The surface this binder covers is mostly helical, with some strand and loop, and it mixes acidic, basic and nonpolar side chains. It belongs to a GIY-YIG nuclease family protein from an unclassified Leptolyngbyaceae, and the sequence here may be just one domain of that protein.

The target: MTIGIYLITNVVTGDRYVGLSTELESRRKTHLHQLAKGTHQNKAMQKLAKEHGVESFIFEVLEVYDNSLKPQTLEELEVKWIKKLKPELNFVHTERRKRWTDEQRKKLSETQKERWRKRKEKQ

The starting design, an 85-residue helical minibinder: SSEKLEEIKEELVEIVENNPSDFPEDFEEIAYIFLLSEDLSVEELEEVKEMVEEYKEEHPDEYSYEQLRNFRIVIEIIDELIEEQ

Every structure and binding outcome below comes from computation, with no experimental measurement behind it. Each variant is compared with the parent sequence, meaning the best design up to that point. All replacements are in the binder.

Is D26→T, in helix 2, together with E76→K, in helix 4, neutral for binding?

Prediction: No, the pair is strongly detrimental. In the parent, D26 only grazes the target's Q41, while E76 rests against the target's F91. The variant cannot be placed reliably on the target, so there are no new contacts to inspect. Both replacements make the binder more positive, which may suit the basic parts of this surface poorly, but their effects can't be separated.

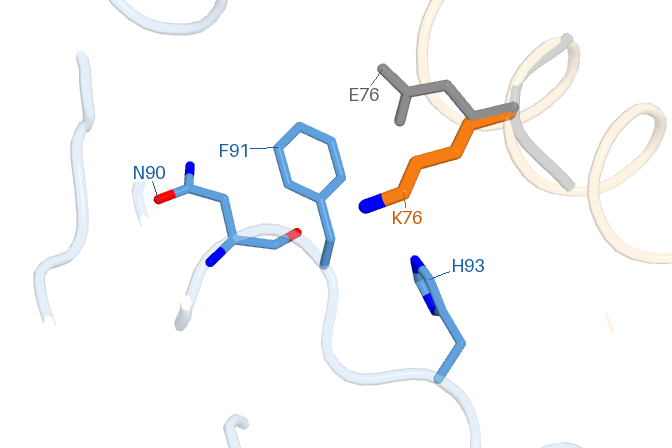
E76→K, overlaid on the parent's pose near the target's N90, F91 and H93, with the old side chain in gray, the new one in orange and target residues in blue. The close-ups each come from a single predicted structure, whose polar contacts are dashed; only those that persist from model to model count as bonds in the text.

Would R69→E, in helix 4, hurt how the binder sticks to the target?

Prediction: Yes, it should hurt badly. The binder's R69 sits close to the target's R27, so reversing its charge looks like a way to turn repulsion into attraction. Yet the variant has no dependable docked position. Helix 4 also faces the target's E75 and E78, and a glutamate may trade one unfavorable neighbor for an acidic patch.

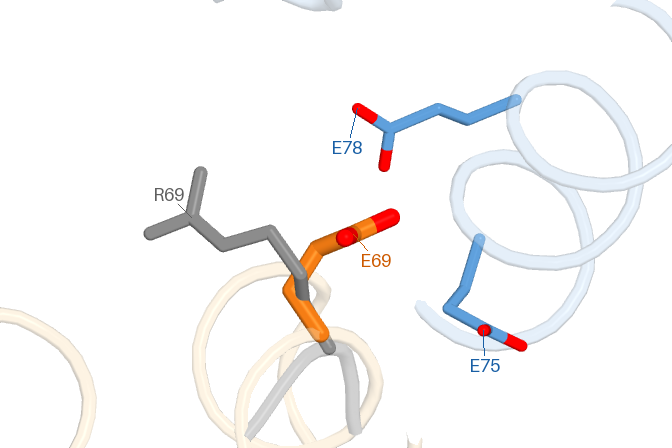
R69→E, overlaid on the parent's pose, with the target's E75 and E78.

Do L68→I and D79→S, both in helix 4, rate as positive, negative or null for affinity?

Prediction: Strongly negative, most likely. L68 nestles against the target's P71, Q72 and E75, whereas D79 has no consistent partner. With both replaced, the binder's placement becomes uncertain. Isoleucine branches closer to the backbone than leucine and might fit less well, while serine might weaken the helix. Either could be responsible.

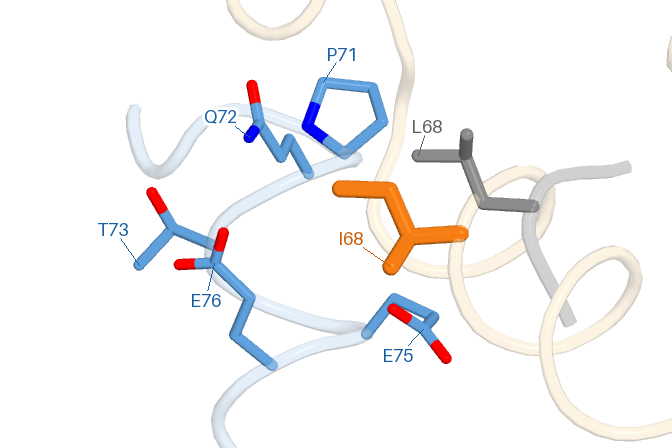
L68→I, overlaid on the parent's pose, with the target's P71, Q72, T73, E75 and E76.

Which way does affinity shift with E38→I in helix 2 and R72→I in helix 4?

Prediction: Downward; affinity likely drops sharply. E38 only brushes the target's S109 and K113, but R72 forms salt bridges with the target's E75 and E78 and lies against V79. No trustworthy complex emerges for the variant. Isoleucine can't pair with carboxylates, making position 72 the natural suspect, though this variant alone doesn't isolate it.

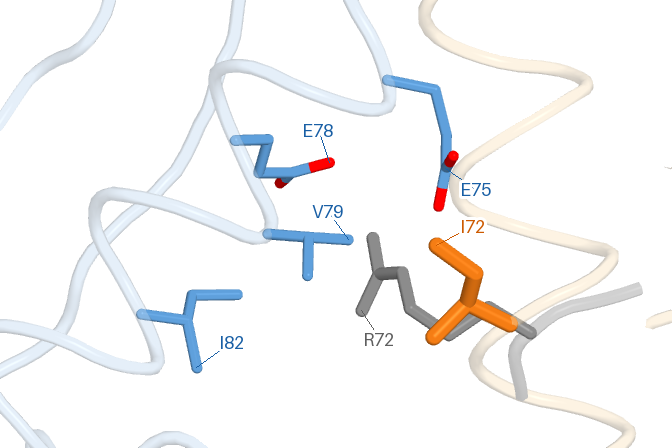
R72→I, overlaid on the parent's pose, with the target's E75, E78, V79 and I82.

Is K56→E, in helix 3, a neutral change as far as binding goes?

Prediction: No, it's very detrimental. The parent's K56 makes a salt bridge with the target's E75, and the variant fails to settle into a reliable arrangement. A plausible reading is that the replacement does more than remove an attraction: it points a negative charge at an already negative surface.

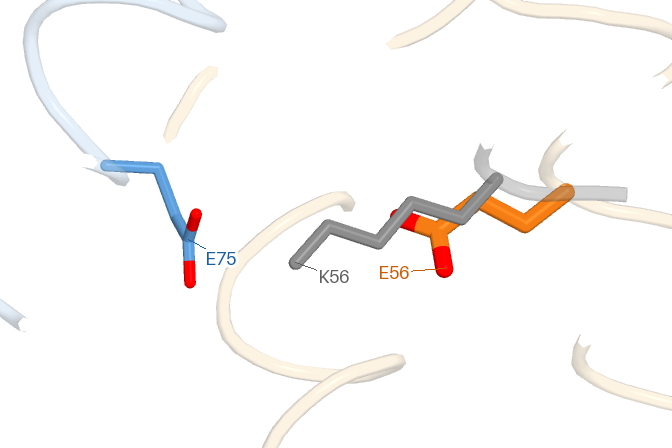
K56→E beside the target's E75.

Would E84→Y, near the end of helix 4, weaken the binder's hold?

Prediction: Yes, by a lot. In this parent, E84 lies along the target's R97 and forms a salt bridge with it. Tyrosine can stack against arginine, but here the model offers no convincing way for the proteins to meet. The lost charge, the added bulk or both may be the cause.

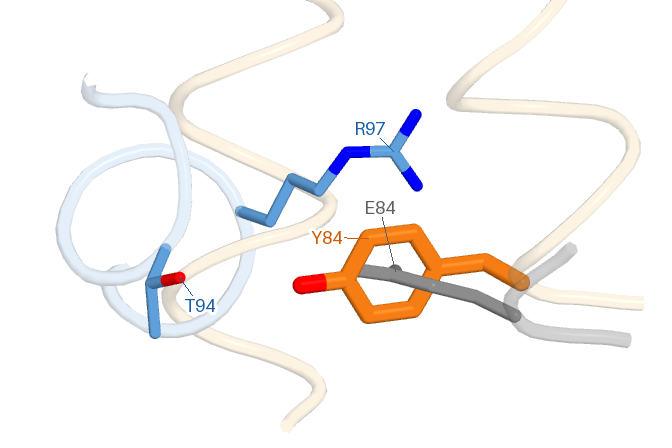
E84→Y, overlaid on the parent's pose, with the target's T94 and R97.

Are E14→D in helix 1 and L36→I in helix 2 positive, negative or null for affinity?

Prediction: Null, most likely. E14 just reaches the target's R119, and the shorter aspartate has no lasting contact. L36 leans on the target's R105, whereas I36 makes a backbone hydrogen bond to S109.

Elsewhere, the binder's F23, D26 and S37 pick up contacts with the target's H40, Q41 and K113, respectively. The binder's E25 loses its hydrogen bond to Y17, K56 its salt bridge to E75, and Y65 its contact with P71. Gains and losses appear to cancel, and the starting design remains the parent.

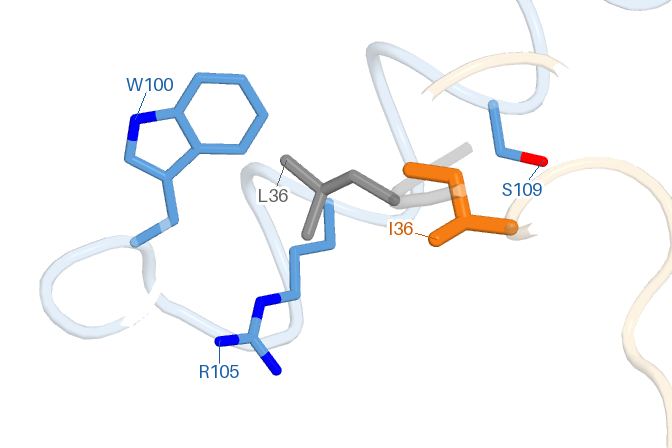
L36→I with the target's W100, R105 and S109.

In which direction does R72→L, in helix 4, move affinity?

Prediction: Downward, and steeply. Leucine could in principle keep arginine's contact with the target's V79, but it cannot make the salt bridges to E75 and E78, and the variant has no credible docking. With no second replacement to share the blame, this suggests that a nonpolar side chain is not enough at position 72.

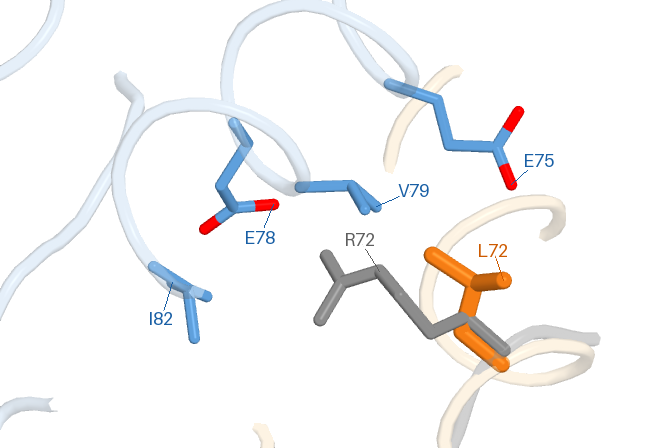
R72→L with the target's E75, E78, V79 and I82.

Is K4→N, early in helix 1, neutral for binding?

Prediction: Yes, about neutral. Neither lysine nor asparagine engages the target consistently, as expected for a position outside the interface. A hydrogen bond from the binder's E28 to the target's H93 disappears at no evident cost. The replacement is not kept.

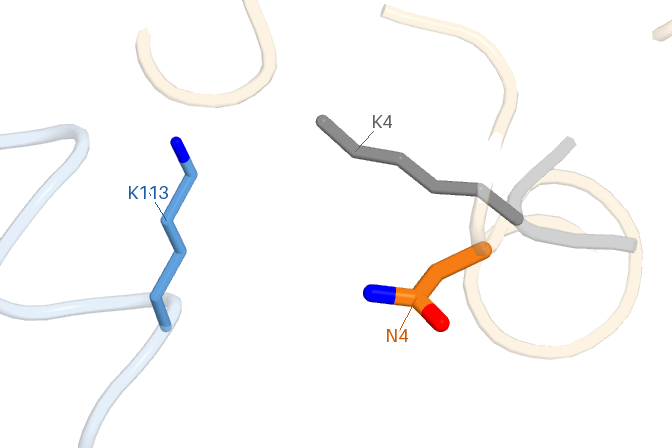
K4→N with the target's K113.

Would D22→E and F23→D, in the loop before helix 2, hurt binding?

Prediction: No, they should help, actually. D22 makes a backbone hydrogen bond to the target's R27, and E22 keeps it while also lying against that arginine. F23 covers the target's R27, T30 and H31, and D23 exchanges those contacts for a salt bridge with R27.

A more acidic loop plausibly suits the arginine better than an aromatic ring does, though neither replacement is tested alone. The predicted gain comes even though the binder's E25 lets go of the target's Y17, and K56 of E75. That suggests the earlier trouble with K56→E came more from repulsion than from a missing salt bridge. Both replacements enter the parent sequence.

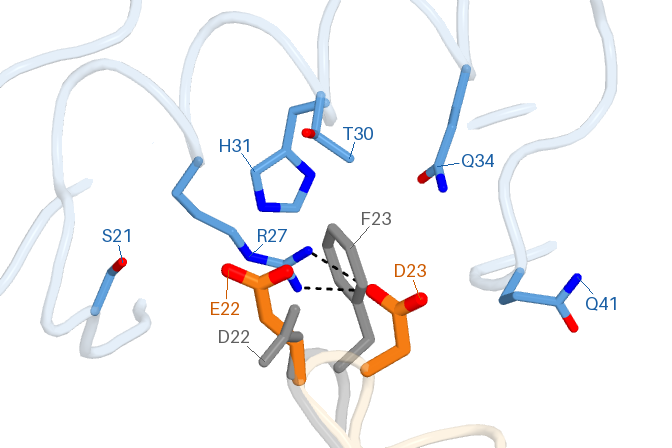
D22→E and F23→D with the target's S21, R27, T30, H31, Q34 and Q41.

Does E11→V, in helix 1, count as positive, negative or null for affinity?

Prediction: Null, most likely. E11 skims the target's W116, and valine makes fuller contact with the ring. A nonpolar side chain suits tryptophan, but the added contact may be too small to matter, or may be offset by losing a negative charge near basic target residues. The parent keeps E11.

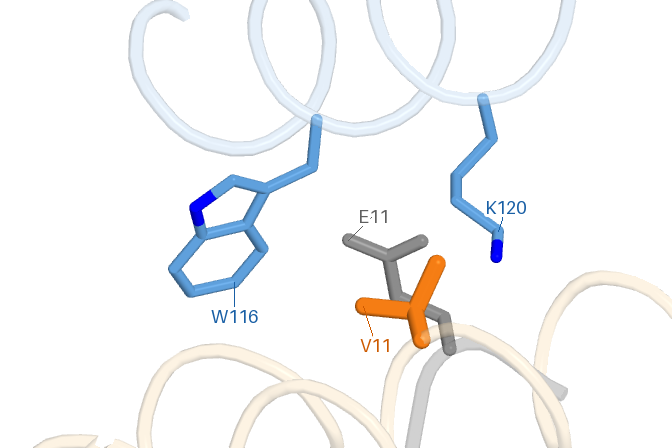
E11→V with the target's W116 and K120.

Which way does P60→I, in the loop after helix 3, shift affinity?

Prediction: Neither direction; affinity is likely about unchanged. In the current parent, P60 makes only glancing contact with the target's Q72, and isoleucine sits against it more firmly. Extra hydrocarbon beside a polar glutamine seems to offer little, and the proline stays.

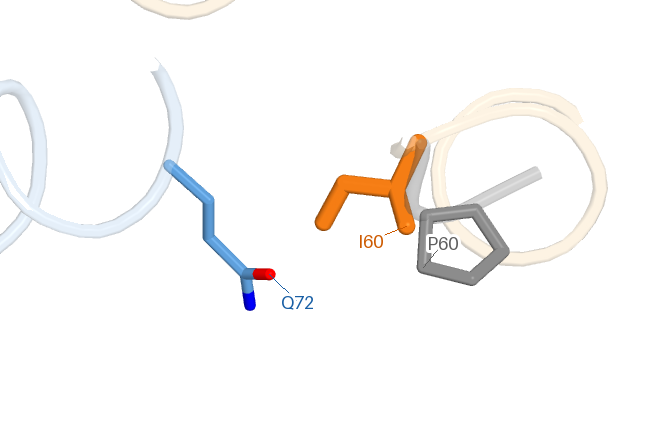
P60→I beside the target's Q72.

Is Y63→L, in the loop before helix 4, a neutral change for binding?

Prediction: No, it's detrimental. Tyrosine and leucine both sit at the very edge of contact with the target's P71, so the contacts don't explain the drop. The tyrosine may help hold the binder's own loop in shape, but that is conjecture.

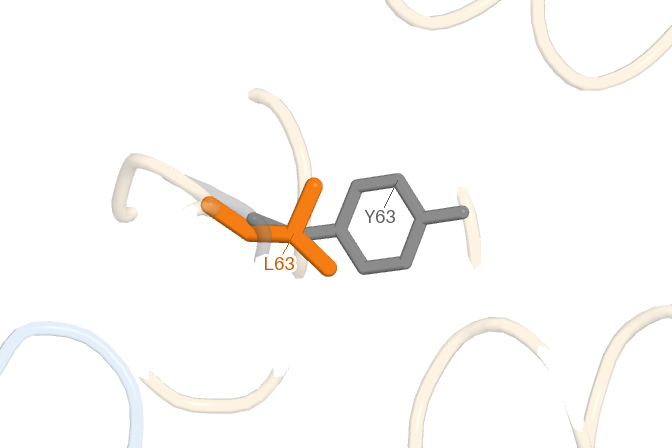
Y63→L, with no target residue near enough to be drawn.

Would F34→M in helix 2, combined with E84→D in helix 4, hurt binding?

Prediction: No, likely no real effect. Methionine lies against the target's W116 as phenylalanine does, so a flexible nonpolar chain seems able to stand in for the ring. In this parent, E84 only grazes the target's K98, and aspartate does the same. Unlike the earlier tyrosine, it preserves the negative charge, although the parent has also changed since then. Neither replacement is carried forward.

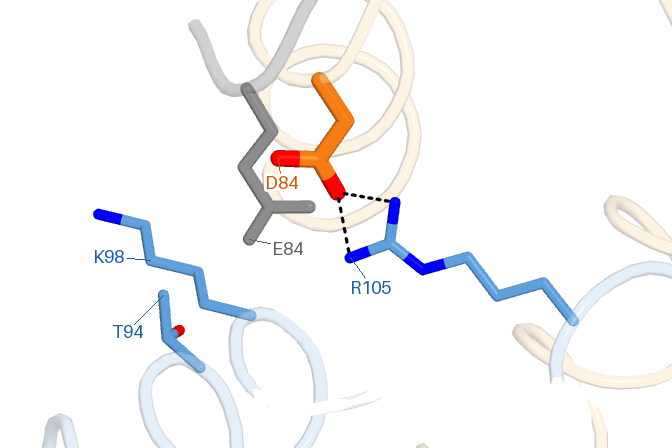
E84→D with the target's T94, K98 and R105.

How does E7→D, in helix 1, rate for affinity: positive, negative or null?

Prediction: Null, most likely. E7 has a faint contact with the target's K120, and D7 has faint contacts with K120 and W116. Shortening a peripheral side chain while keeping its charge changes little, and the parent stays as it is.

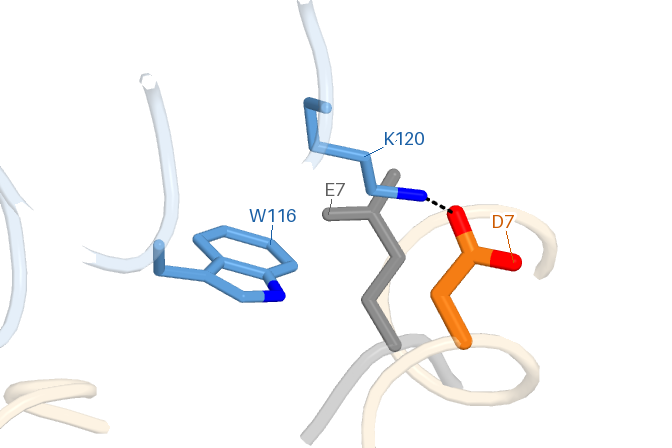
E7→D with the target's W116 and K120.

In which direction does I33→L, in helix 2, shift affinity?

Prediction: Upward; affinity likely rises. I33 touches the target's L108, and leucine keeps that contact while extending to Q112. Its neighbors adjust too: the binder's Y32 meets the target's W100, L36 moves from R105 to L108, and E28 gains a hydrogen bond to T94.

The two side chains have the same atoms, so shape is the probable explanation. Leucine branches farther from the backbone and fits helices more comfortably, which may seat helix 2 more snugly. L33 joins the parent sequence.

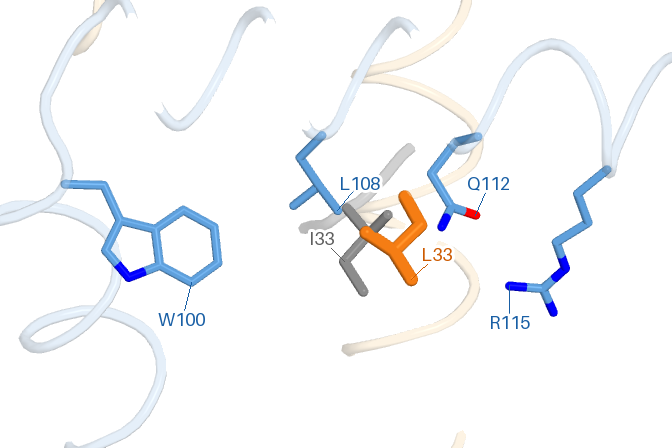
I33→L with the target's W100, L108, Q112 and R115.

Is R72→A, in helix 4, neutral as far as binding goes?

Prediction: No, it's severely detrimental. R72 lies across the target's E75 and V79 and forms salt bridges with E75 and E78, while alanine scarcely reaches E75. The whole binder shifts, and distant contacts go too: the binder's I15 leaves the target's W116, E28 leaves T94, and L36 leaves L108. Small and large nonpolar side chains alike fare poorly here, which points to arginine's charge and reach as an anchor.

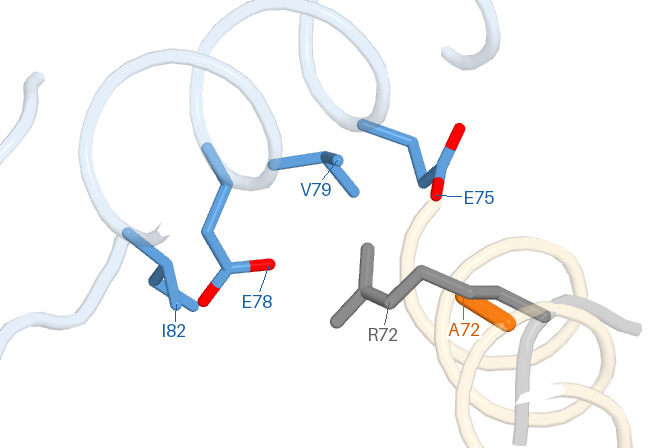
R72→A with the target's E75, E78, V79 and I82.

The best design overall carries D22→E, F23→D and I33→L. It is predicted to bind far better than the starting design, and its interface is modelled with confidence.

Its sequence: SSEKLEEIKEELVEIVENNPSEDPEDFEEIAYLFLLSEDLSVEELEEVKEMVEEYKEEHPDEYSYEQLRNFRIVIEIIDELIEEQ

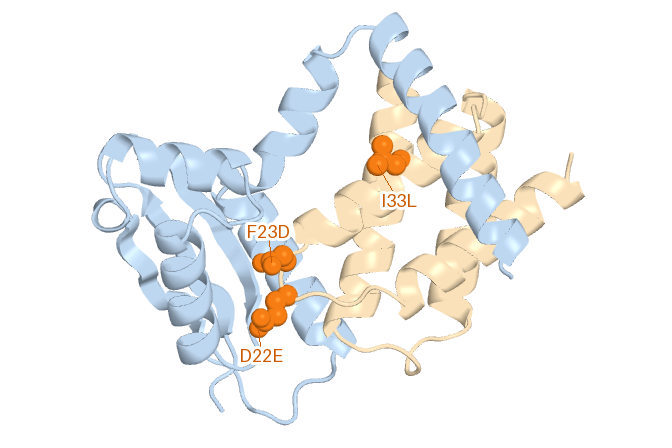
The final complex, with the target in pale blue, the binder in pale orange and the side chains that differ from the start as orange spheres.

So what does this target want? At its acidic patch, the predictions favor an arginine at binder position 72, paired with the target's E75 and E78. Next to it, the binder's Y65 covers L20, P71 and L74 and hydrogen-bonds to E78, though it is never varied, and L68 fits against P71, Q72 and E75.

At the target's basic residues, the predictions favor acids. The binder's E22 and D23 engage R27. In the final model, its E28 and E80 also pair with R97, E84 with R105, and E11 and E14 with R119, although positions 11 and 14 tolerate change. Along the target's late helix, the predictions favor well-shaped nonpolar side chains: leucine at binder position 33 against L108 and Q112, supported by L36, and phenylalanine or methionine at 34 against W116.

The predictions argue against a nonpolar residue at binder position 72, glutamate at 56 or 69, tyrosine at 84 and leucine at 63. Extra nonpolar contact at the rim, at 11 or 60, brings no computed gain. The favored binder matches its charges to each patch of the target and fits the nonpolar stretches closely.